User: The target is an integration host factor of the actinobacterial type, from Coriobacteriia.

Target sequence: LDLLPAVHANLQSGPPRGPTFCPHPQMVPILTKEQRQENLAKGMQIRHQRAEYREQLKKGTLPLEKFFELADEGDQAASGMRVKAMITALPGYAETRAEQLMKKLHIASSRKVKGLGRNQRANLLSTLVRW

Starting binder sequence: MKLYKLGKDRYLVSIPYDKDLSINIYSEEINGKLYVLSVRPDDKIDPPYTFNVGPGTPVEEIIEDIREVFN

In silico complex, binder last:
Amino acid sequence: LDLLPAVHANLQSGPPRGPTFCPHPQMVPILTKEQRQENLAKGMQIRHQRAEYREQLKKGTLPLEKFFELADEGDQAASGMRVKAMITALPGYAETRAEQLMKKLHIASSRKVKGLGRNQRANLLSTLVRW
Amino acid sequence: MKLYKLGKDRYLVSIPYDKDLSINIYSEEINGKLYVLSVRPDDKIDPPYTFNVGPGTPVEEIIEDIREVFN
């Protein structure tokens, strides 16, 4: 007889006895199905929105200045995007070129849009908004 | 959906949910059943991000959750 899943194993054994606890003390099952789905939906939405912003930056339908405004207004998909991911969305900027620009402007490779200083943002705009 | 063996009792389940977007479920096998260790996006450009889904959940439940949320 198969005594899986782990919930049943928790009820049959483990110290302390009483109500049986999770067999993985650091893995407390405190989330309901609804909470799991809500957390998944939120995370999937943020990633989808970032992909949309990168596509819009690539196509030019979202000007970089406007993207920075979205980030300043509290849009977490924009403000939490890595600067390298923003730059590589733009035409002509593969990862190597983006890394070179970031080094020139003294922007750490893991920097997020919300962490850009005023001068770094201005220098990015002057470099990237060119036609 | 793809299943990859990562090591002893470790597996990766990769589930596409949108164009060019997938969710990666890192899991451990206990008594023939997979349990979640962490659930992450597969895009290396985004910041490290772990979906908060409660580690220790059977992988089958997470798969159903993803399908219900996406559809």
């Amino acid at each position: 007889l198969d005594l899986l899943p782990a919930v049943h194993a928790n009820l049959q054994s483990g110290p302390p006895r009483g109500p049986t606890f999770c067999p993985h003390p650091q893995m407390v099952p405190i989330l309901t199905k609804e909470q799991r789905q809500e957390n998944l939906a939120k995370g999937m939405q943020i990633r989808h929105q970032r992909a949309e912003y990168r596509e819009q930056l690539k196509k030019g339908t979202l000007p970089l200045e406007k993207f920075f405004e979205l980030a300043d207004e509290g849009d977490q998909a924009a403000s939490g995007m890595r600067v390298k991911a923003m730059i590589t969305a733009l035409p002509g900027y593969a990862e190597t070129r983006a890394e070179q620009l970031m080094k020139k402007l003294h922007i750490a490779s893991s920097r997020k849009v919300k962490g850009l200083g005023r001068n770094q943002r201005a220098n990015l705009l002057s470099t990237l908004v060119r036609w | 959906m793809k299943l990859y063996k990562l090591g002893k009792d470790r597996y990766l389940v990769s589930i596409p949910y949108d164009k060019d977007l997938s969710i990666n479920i890192y899991s451990e096998e206990i008594n023939g059943k997979l349990y979640v260790l962490s659930v992450r996006p597969d895009d290396k450009i985004d910041p490290p991000y772990t979906f908060n889904v409660g580690p220790g959940t059977p992988v089958e439940e997470i798969i159903e959750d993803i399908r219900e949320v996406f559809n």

All structures and binding outcomes here are predicted by a model rather than measured.

What happens with aspartate in place of the binder's Pro48 and glutamine in place of its Ile62?

Advisor: The pair is predicted to impair binding. Originally, Pro48 only grazes target Arg82, and Ile62 grazes target Arg36. The variant cannot be placed reliably on the target, and such light contacts do not explain why. The starting design remains the incumbent, the best so far, on which each step builds.

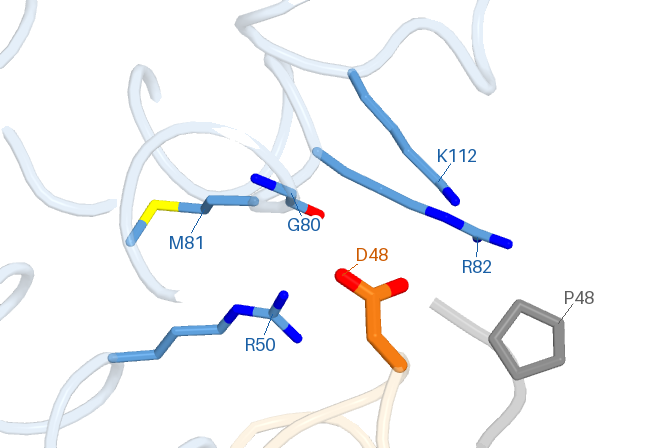
Aspartate in place of binder Pro48, overlaid on the earlier pose near target Arg82 and Lys112, with the old side chain gray, the new one orange and target residues blue. In every panel, a dashed line is a polar contact in that particular model; the discussion ignores those that don't recur across predictions.

User: What about glutamine in place of both Ile45 and Asp65?

Advisor: That gives a large predicted loss. In the incumbent, Ile45 rests against target Ala85, while Asp65, on the binder's helix, forms salt bridges with target Lys33 and Arg36 and a hydrogen bond to Gln37. The variant has no dependable pose. Removing the negative charge is a plausible cause, though either mutation could contribute.

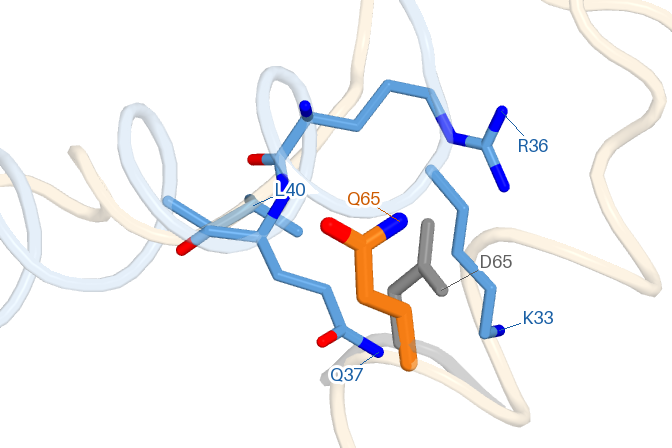
Glutamine in place of binder Asp65, overlaid on the earlier pose beside target Lys33, Arg36 and Gln37.

User: And aspartate in place of Glu64, with glutamate in place of Asp65?

Advisor: These mutations are predicted to impair binding. Binder Glu64 only brushes target Lys33, whereas Asp65 bridges it and Arg36. Both charges survive, yet no convincing complex forms, which suggests that side-chain length matters at one or both positions.

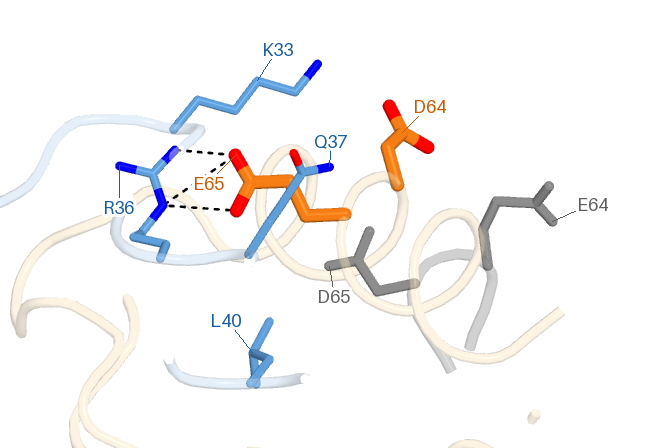
Aspartate in place of binder Glu64 and glutamate in place of Asp65, near target Lys33, Arg36 and Gln37.

User: The next step puts glutamate in place of Thr57.

Advisor: It brings a predicted loss. Thr57, in a binder loop, lies against target Arg36. Glutamate might seem a natural partner for arginine, but the variant's placement becomes uncertain, so an opposite charge nearby is apparently not enough.

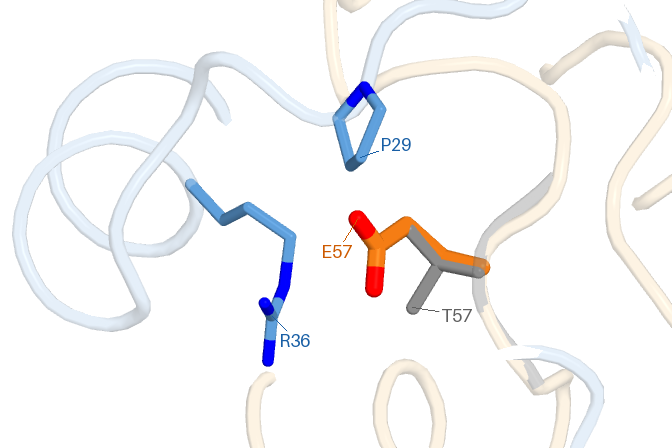
Glutamate in place of binder Thr57, overlaid on the earlier pose near target Pro29 and Arg36.

User: What comes of phenylalanine in place of Tyr17 and isoleucine in place of Pro48?

Advisor: Predicted binding is about the same, so the incumbent stays. On the binder's second strand, Phe17 meets target Met44 as tyrosine does, suggesting that the hydroxyl is dispensable. Ile48 gives up proline's faint touch on target Arg82. The pose shifts, and binder Pro47 also leaves that arginine.

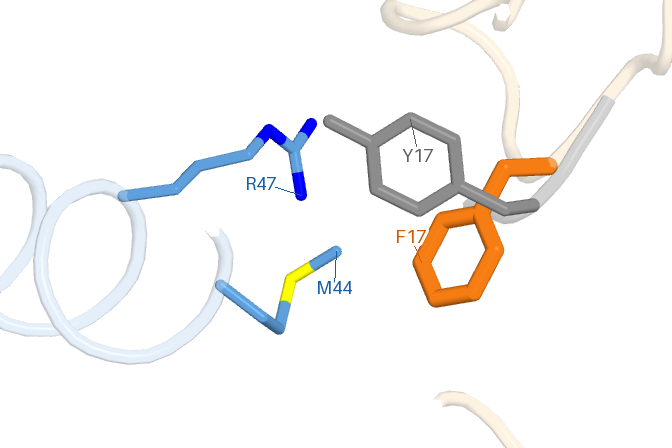
Phenylalanine in place of binder Tyr17 near target Met44 and Arg47, with the old binder overlaid on the new pose.

User: How does isoleucine in place of Tyr35 fare alongside glutamate in place of Ile66?

Advisor: The predicted loss is large. Binder Tyr35 has no lasting target contact, but Ile66, on the helix, packs against target Leu40. No reliable pose remains, probably because a charged carboxylate is costly against a leucine, although an effect of position 35 on the binder's fold cannot be excluded.

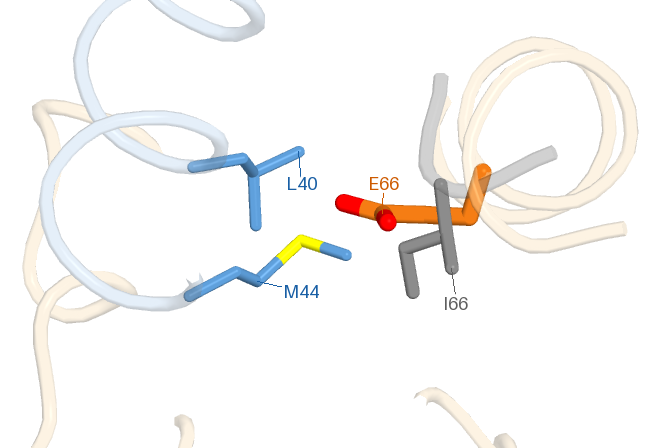
Glutamate in place of binder Ile66, overlaid on the earlier pose near target Leu40 and Met44.

User: What about lysine in place of Pro47 with tyrosine in place of Pro55?

Advisor: There is little predicted change, and neither mutation is kept. Binder Pro47 sits against target Arg82 and Lys112, contacts that lysine drops. At loop position 55, neither residue engages the target consistently. The binder shifts and its Asp42 gains a backbone hydrogen bond with target Arg47, which may offset the lost packing.

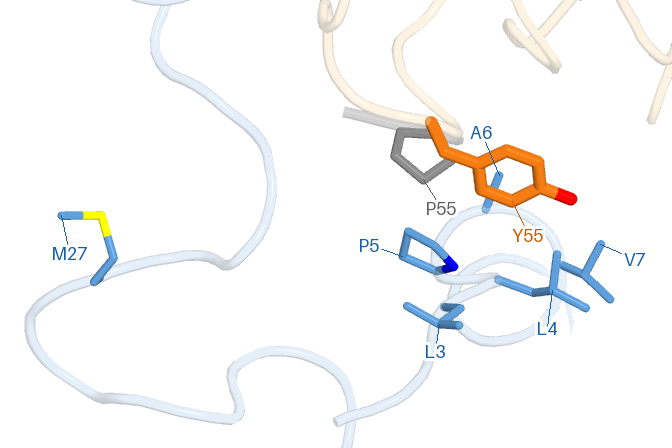
Tyrosine in place of binder Pro55, near target Leu3 through Val7 and Met27.

User: And lysine in place of Val69?

Advisor: This is predicted to impair binding severely. Val69, near the end of the binder's helix, nestles against target Gln37 and Ala41. With lysine, the binder finds no trustworthy placement. A long, charged side chain probably fits poorly where a compact nonpolar one sits.

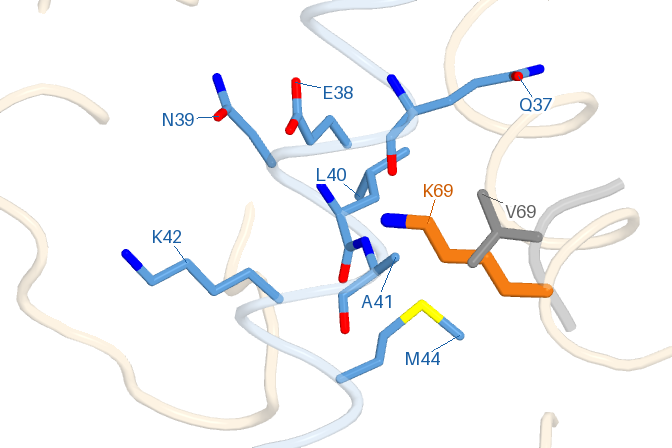
Lysine in place of binder Val69, overlaid on the earlier pose near target Gln37, Leu40 and Ala41.

User: What does valine in place of Thr57 do?

Advisor: It is predicted to improve binding, and this variant becomes the incumbent. Valine keeps threonine's branched shape and its contact with target Arg36, but trades the hydroxyl for a methyl, which may better suit the arginine's hydrocarbon stem. Elsewhere, binder Leu12, Leu34 and Ile45 gain contacts with target Pro15, Leu4 and Arg54, respectively, so the benefit may not be purely local.

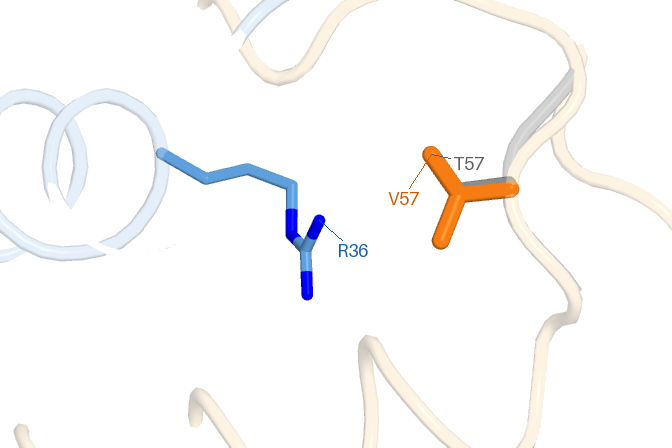
Valine in place of binder Thr57 beside target Arg36, with the old binder overlaid on the new pose.

User: The next step puts glutamate in place of Asp42.

Advisor: A predicted loss follows. In the incumbent, Asp42 on the fourth strand lies against target Arg17 and forms a salt bridge with it. Glutamate holds no stable contact, and binder Leu12 loses target Pro15. The extra methylene may carry the charge out of position.

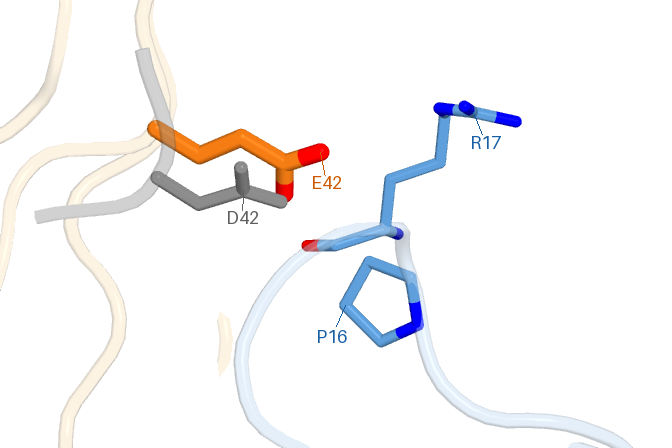
Glutamate in place of binder Asp42, near target Pro16 and Arg17.

User: How about asparagine in place of Lys8 and phenylalanine in place of Pro41?

Advisor: The pair gives a large predicted gain, and both mutations join Val57 in the incumbent. Binder position 8 has no persistent target contact before or after. Pro41, on the fourth strand, has none at this stage either, but Phe41 settles against Leu40, Gly43 and Met44 on a target helix. Glycine lacks a side chain, plausibly leaving room for a flat ring between nonpolar neighbors.

Binder Leu12 now meets target Pro16, and binder Tyr26 and Arg40 reach target Pro19, while contacts with target Pro15 and Leu4 are lost. The ring is the likelier cause of the gain, though this step does not separate the mutations.

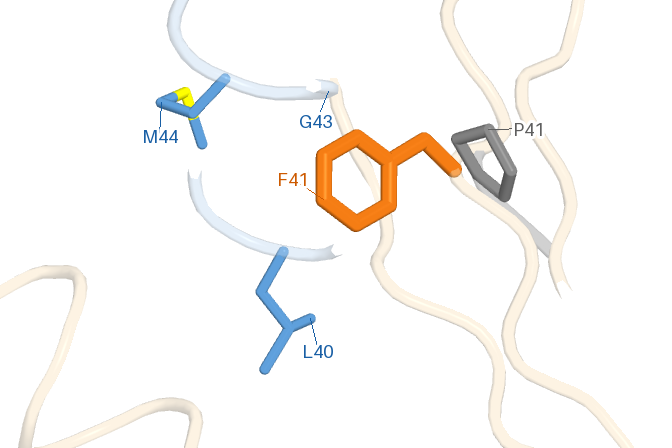
Phenylalanine in place of binder Pro41, beside target Leu40, Gly43 and Met44.

User: What happens with isoleucine in place of both Glu68 and Phe70?

Advisor: Predicted binding holds roughly level, leaving the incumbent in place. On the binder's helix, Ile70 covers target Leu40 and Met44 as phenylalanine does. Ile68 merely skims target Gln37, without glutamate's hydrogen bond to it or salt bridge to target Lys33. Those polar links seem dispensable, unless the two mutations offset each other.

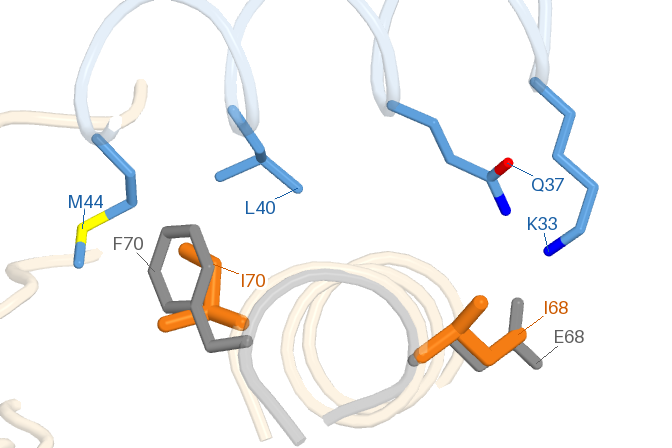
Isoleucine in place of binder Glu68 and Phe70, near target Lys33, Gln37, Leu40 and Met44.

User: And histidine in place of Phe41, with tyrosine in place of Ile62?

Advisor: Together they cause a large predicted loss. Binder His41 only brushes target Leu40 and Arg47, giving up phenylalanine's close packing. Tyr62 exchanges isoleucine's contact with target Arg36 for a light touch on Leu40. The pose shifts, parting binder Tyr17 from target Met44 and binder Asp18 from target Arg47. A more polar ring at 41, extra bulk at 62, or both could be responsible.

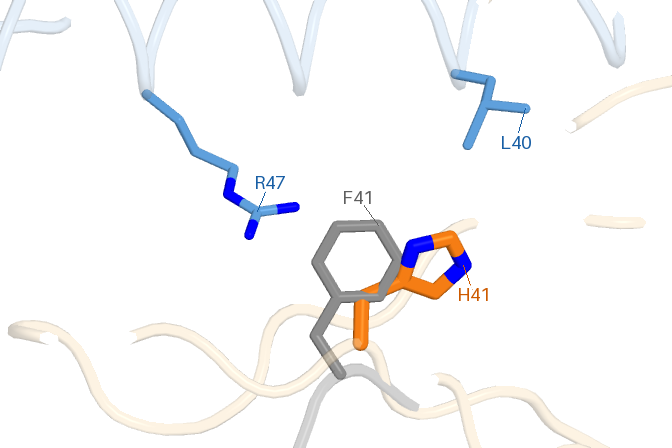
Histidine in place of binder Phe41 near target Leu40 and Arg47, with the old binder overlaid on the new pose.

User: What about leucine in place of Phe51 and isoleucine in place of Gly54?

Advisor: They are predicted to impair binding greatly. Phe51, on the binder's fifth strand, spans target Leu31, Asn39 and Leu40, whereas leucine misses Leu31. Ile54 presses against target Val28, Pro29 and Ile30, which glycine hardly reaches, but binder Asp46 loses its salt bridge to target Arg50. The interface may need the ring's reach, glycine's flexibility in the loop, or both.

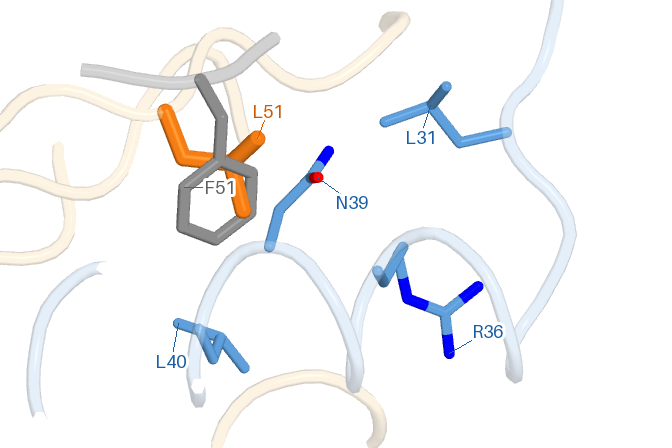
Leucine in place of binder Phe51, near target Leu31, Arg36, Asn39 and Leu40.

User: The next step puts arginine in place of both Val57 and Glu60.

Advisor: The result is a predicted loss. Where binder Val57 rests on target Arg36, Arg57 brings two positive charges close together. Position 60, on the helix, goes from no regular contact to grazing target Leu1. Binder Tyr26 and Tyr49 also lose hydrogen bonds to the target backbone. Repulsion may contribute, and the earlier result with glutamate suggests that position 57 prefers no charge at all.

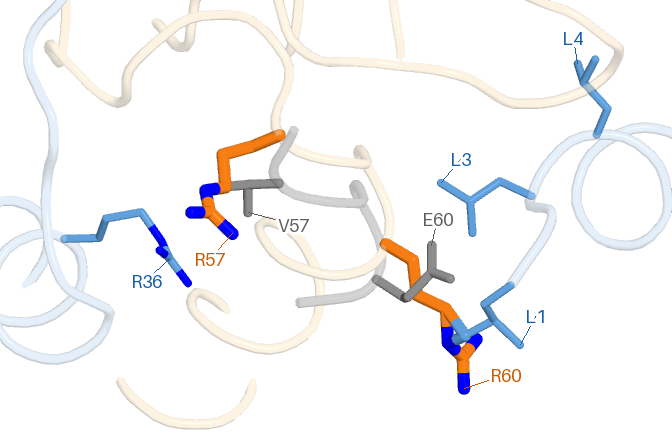
Arginine in place of binder Val57 and Glu60, near target Leu1, Leu3, Leu4 and Arg36.

User: How does alanine in place of Asp18 fare?

Advisor: It is predicted to impair binding. Asp18, on the binder's second strand, forms a salt bridge with target Arg47, while alanine keeps no contact. The bridge from binder Asp46 to target Arg50 disappears too. This arginine-rich stretch appears to reward acidic partners.

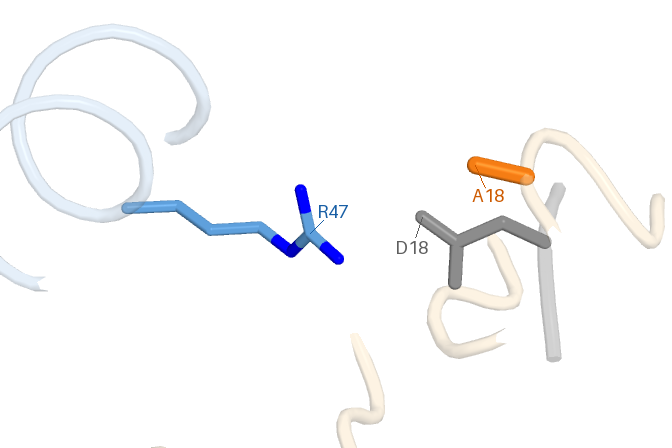
Alanine in place of binder Asp18, near target Arg47.

User: And isoleucine in place of Pro55?

Advisor: That mutation yields a predicted loss. In the incumbent, Pro55 lies against target Ile30, but isoleucine only skims Ile30 and Val28. Despite new hydrogen bonds elsewhere, binder Phe41 loses target Leu40 and binder Asp46 loses target Arg54. Proline's rigidity may shape the loop for this pose, which would matter less in the starting design, where it has no steady partner.

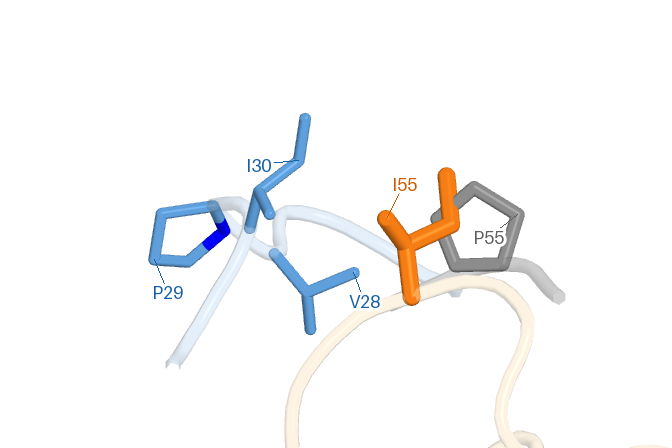
Isoleucine in place of binder Pro55, near target Val28, Pro29 and Ile30.

User: What comes of methionine in place of Tyr17 and arginine in place of Asp46?

Advisor: The predicted loss is severe. Binder Tyr17 leans on target Met44, and Asp46, in a loop, pairs with target Arg50 and Arg54. The variant cannot be positioned with confidence. Reversing the charge beside two arginines is a likely cause, though removing the aromatic ring may add to it.

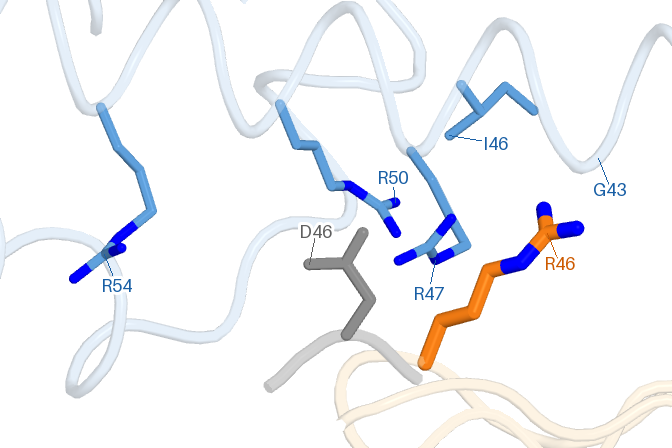
Arginine in place of binder Asp46, near target Arg47, Arg50 and Arg54.

User: What does isoleucine in place of Phe41 do?

Advisor: It is predicted to impair binding sharply. Binder Ile41 still meets target Leu40 and Gly43 but misses Met44. Binder Arg10 and Tyr26 also lose target Cys22, and new contacts, such as Tyr26 with target Phe21, do not compensate. This single mutation shows that position 41 matters, and suggests that the ring's shape and reach count beyond simply being nonpolar.

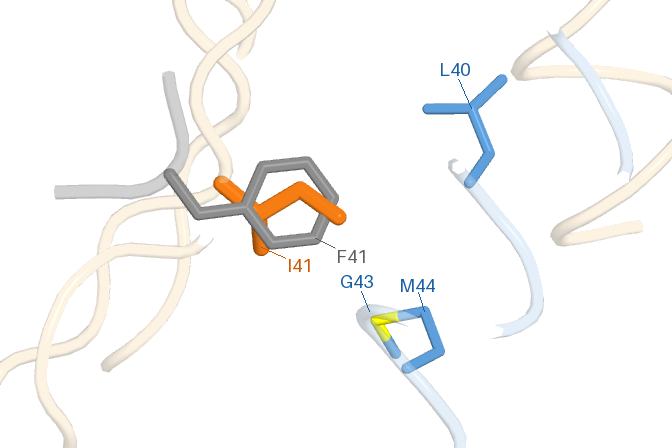
Isoleucine in place of binder Phe41, beside target Leu40, Gly43 and Met44.

User: Which design is best overall?

Advisor: The incumbent, with asparagine in place of Lys8, phenylalanine in place of Pro41 and valine in place of Thr57. It shows a large predicted gain over the start, and its interface is modelled with confidence.

Final binder sequence: MKLYKLGNDRYLVSIPYDKDLSINIYSEEINGKLYVLSVRFDDKIDPPYTFNVGPGVPVEEIIEDIREVFN

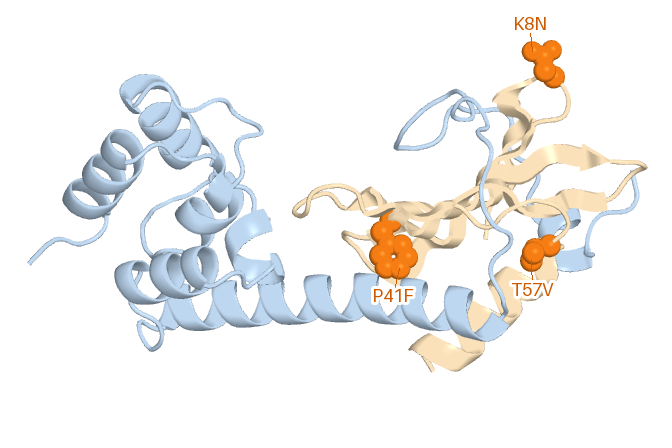
The whole final complex, with the target pale blue, the binder pale orange and the side chains that differ from the start as orange spheres.

User: What does this target want from a binder?

Advisor: The predictions favor nonpolar cover for target Leu40, Gly43 and Met44. Phenylalanine is the best residue tried at binder position 41, supported by Tyr17, Phe51, Ile66, Val69 and Phe70. Phenylalanine at 17 and isoleucine at 70 appear tolerated, though each comes paired with another mutation.

Around that patch, they favor acids facing the target's basic residues: binder Asp65 with target Lys33 and Arg36, binder Asp18 with target Arg47, and binder Asp46 with target Arg50 and Arg54. In the loop before the binder's helix, they prefer proline at 55 and a compact, uncharged valine at 57.

They argue against charges at binder positions 57 and 69, and probably 66, and against removing or reversing those aspartates' charges. Even lengthening aspartate to glutamate brings a predicted loss at 42, and possibly at 65, so a charge's placement seems to matter as well as its sign.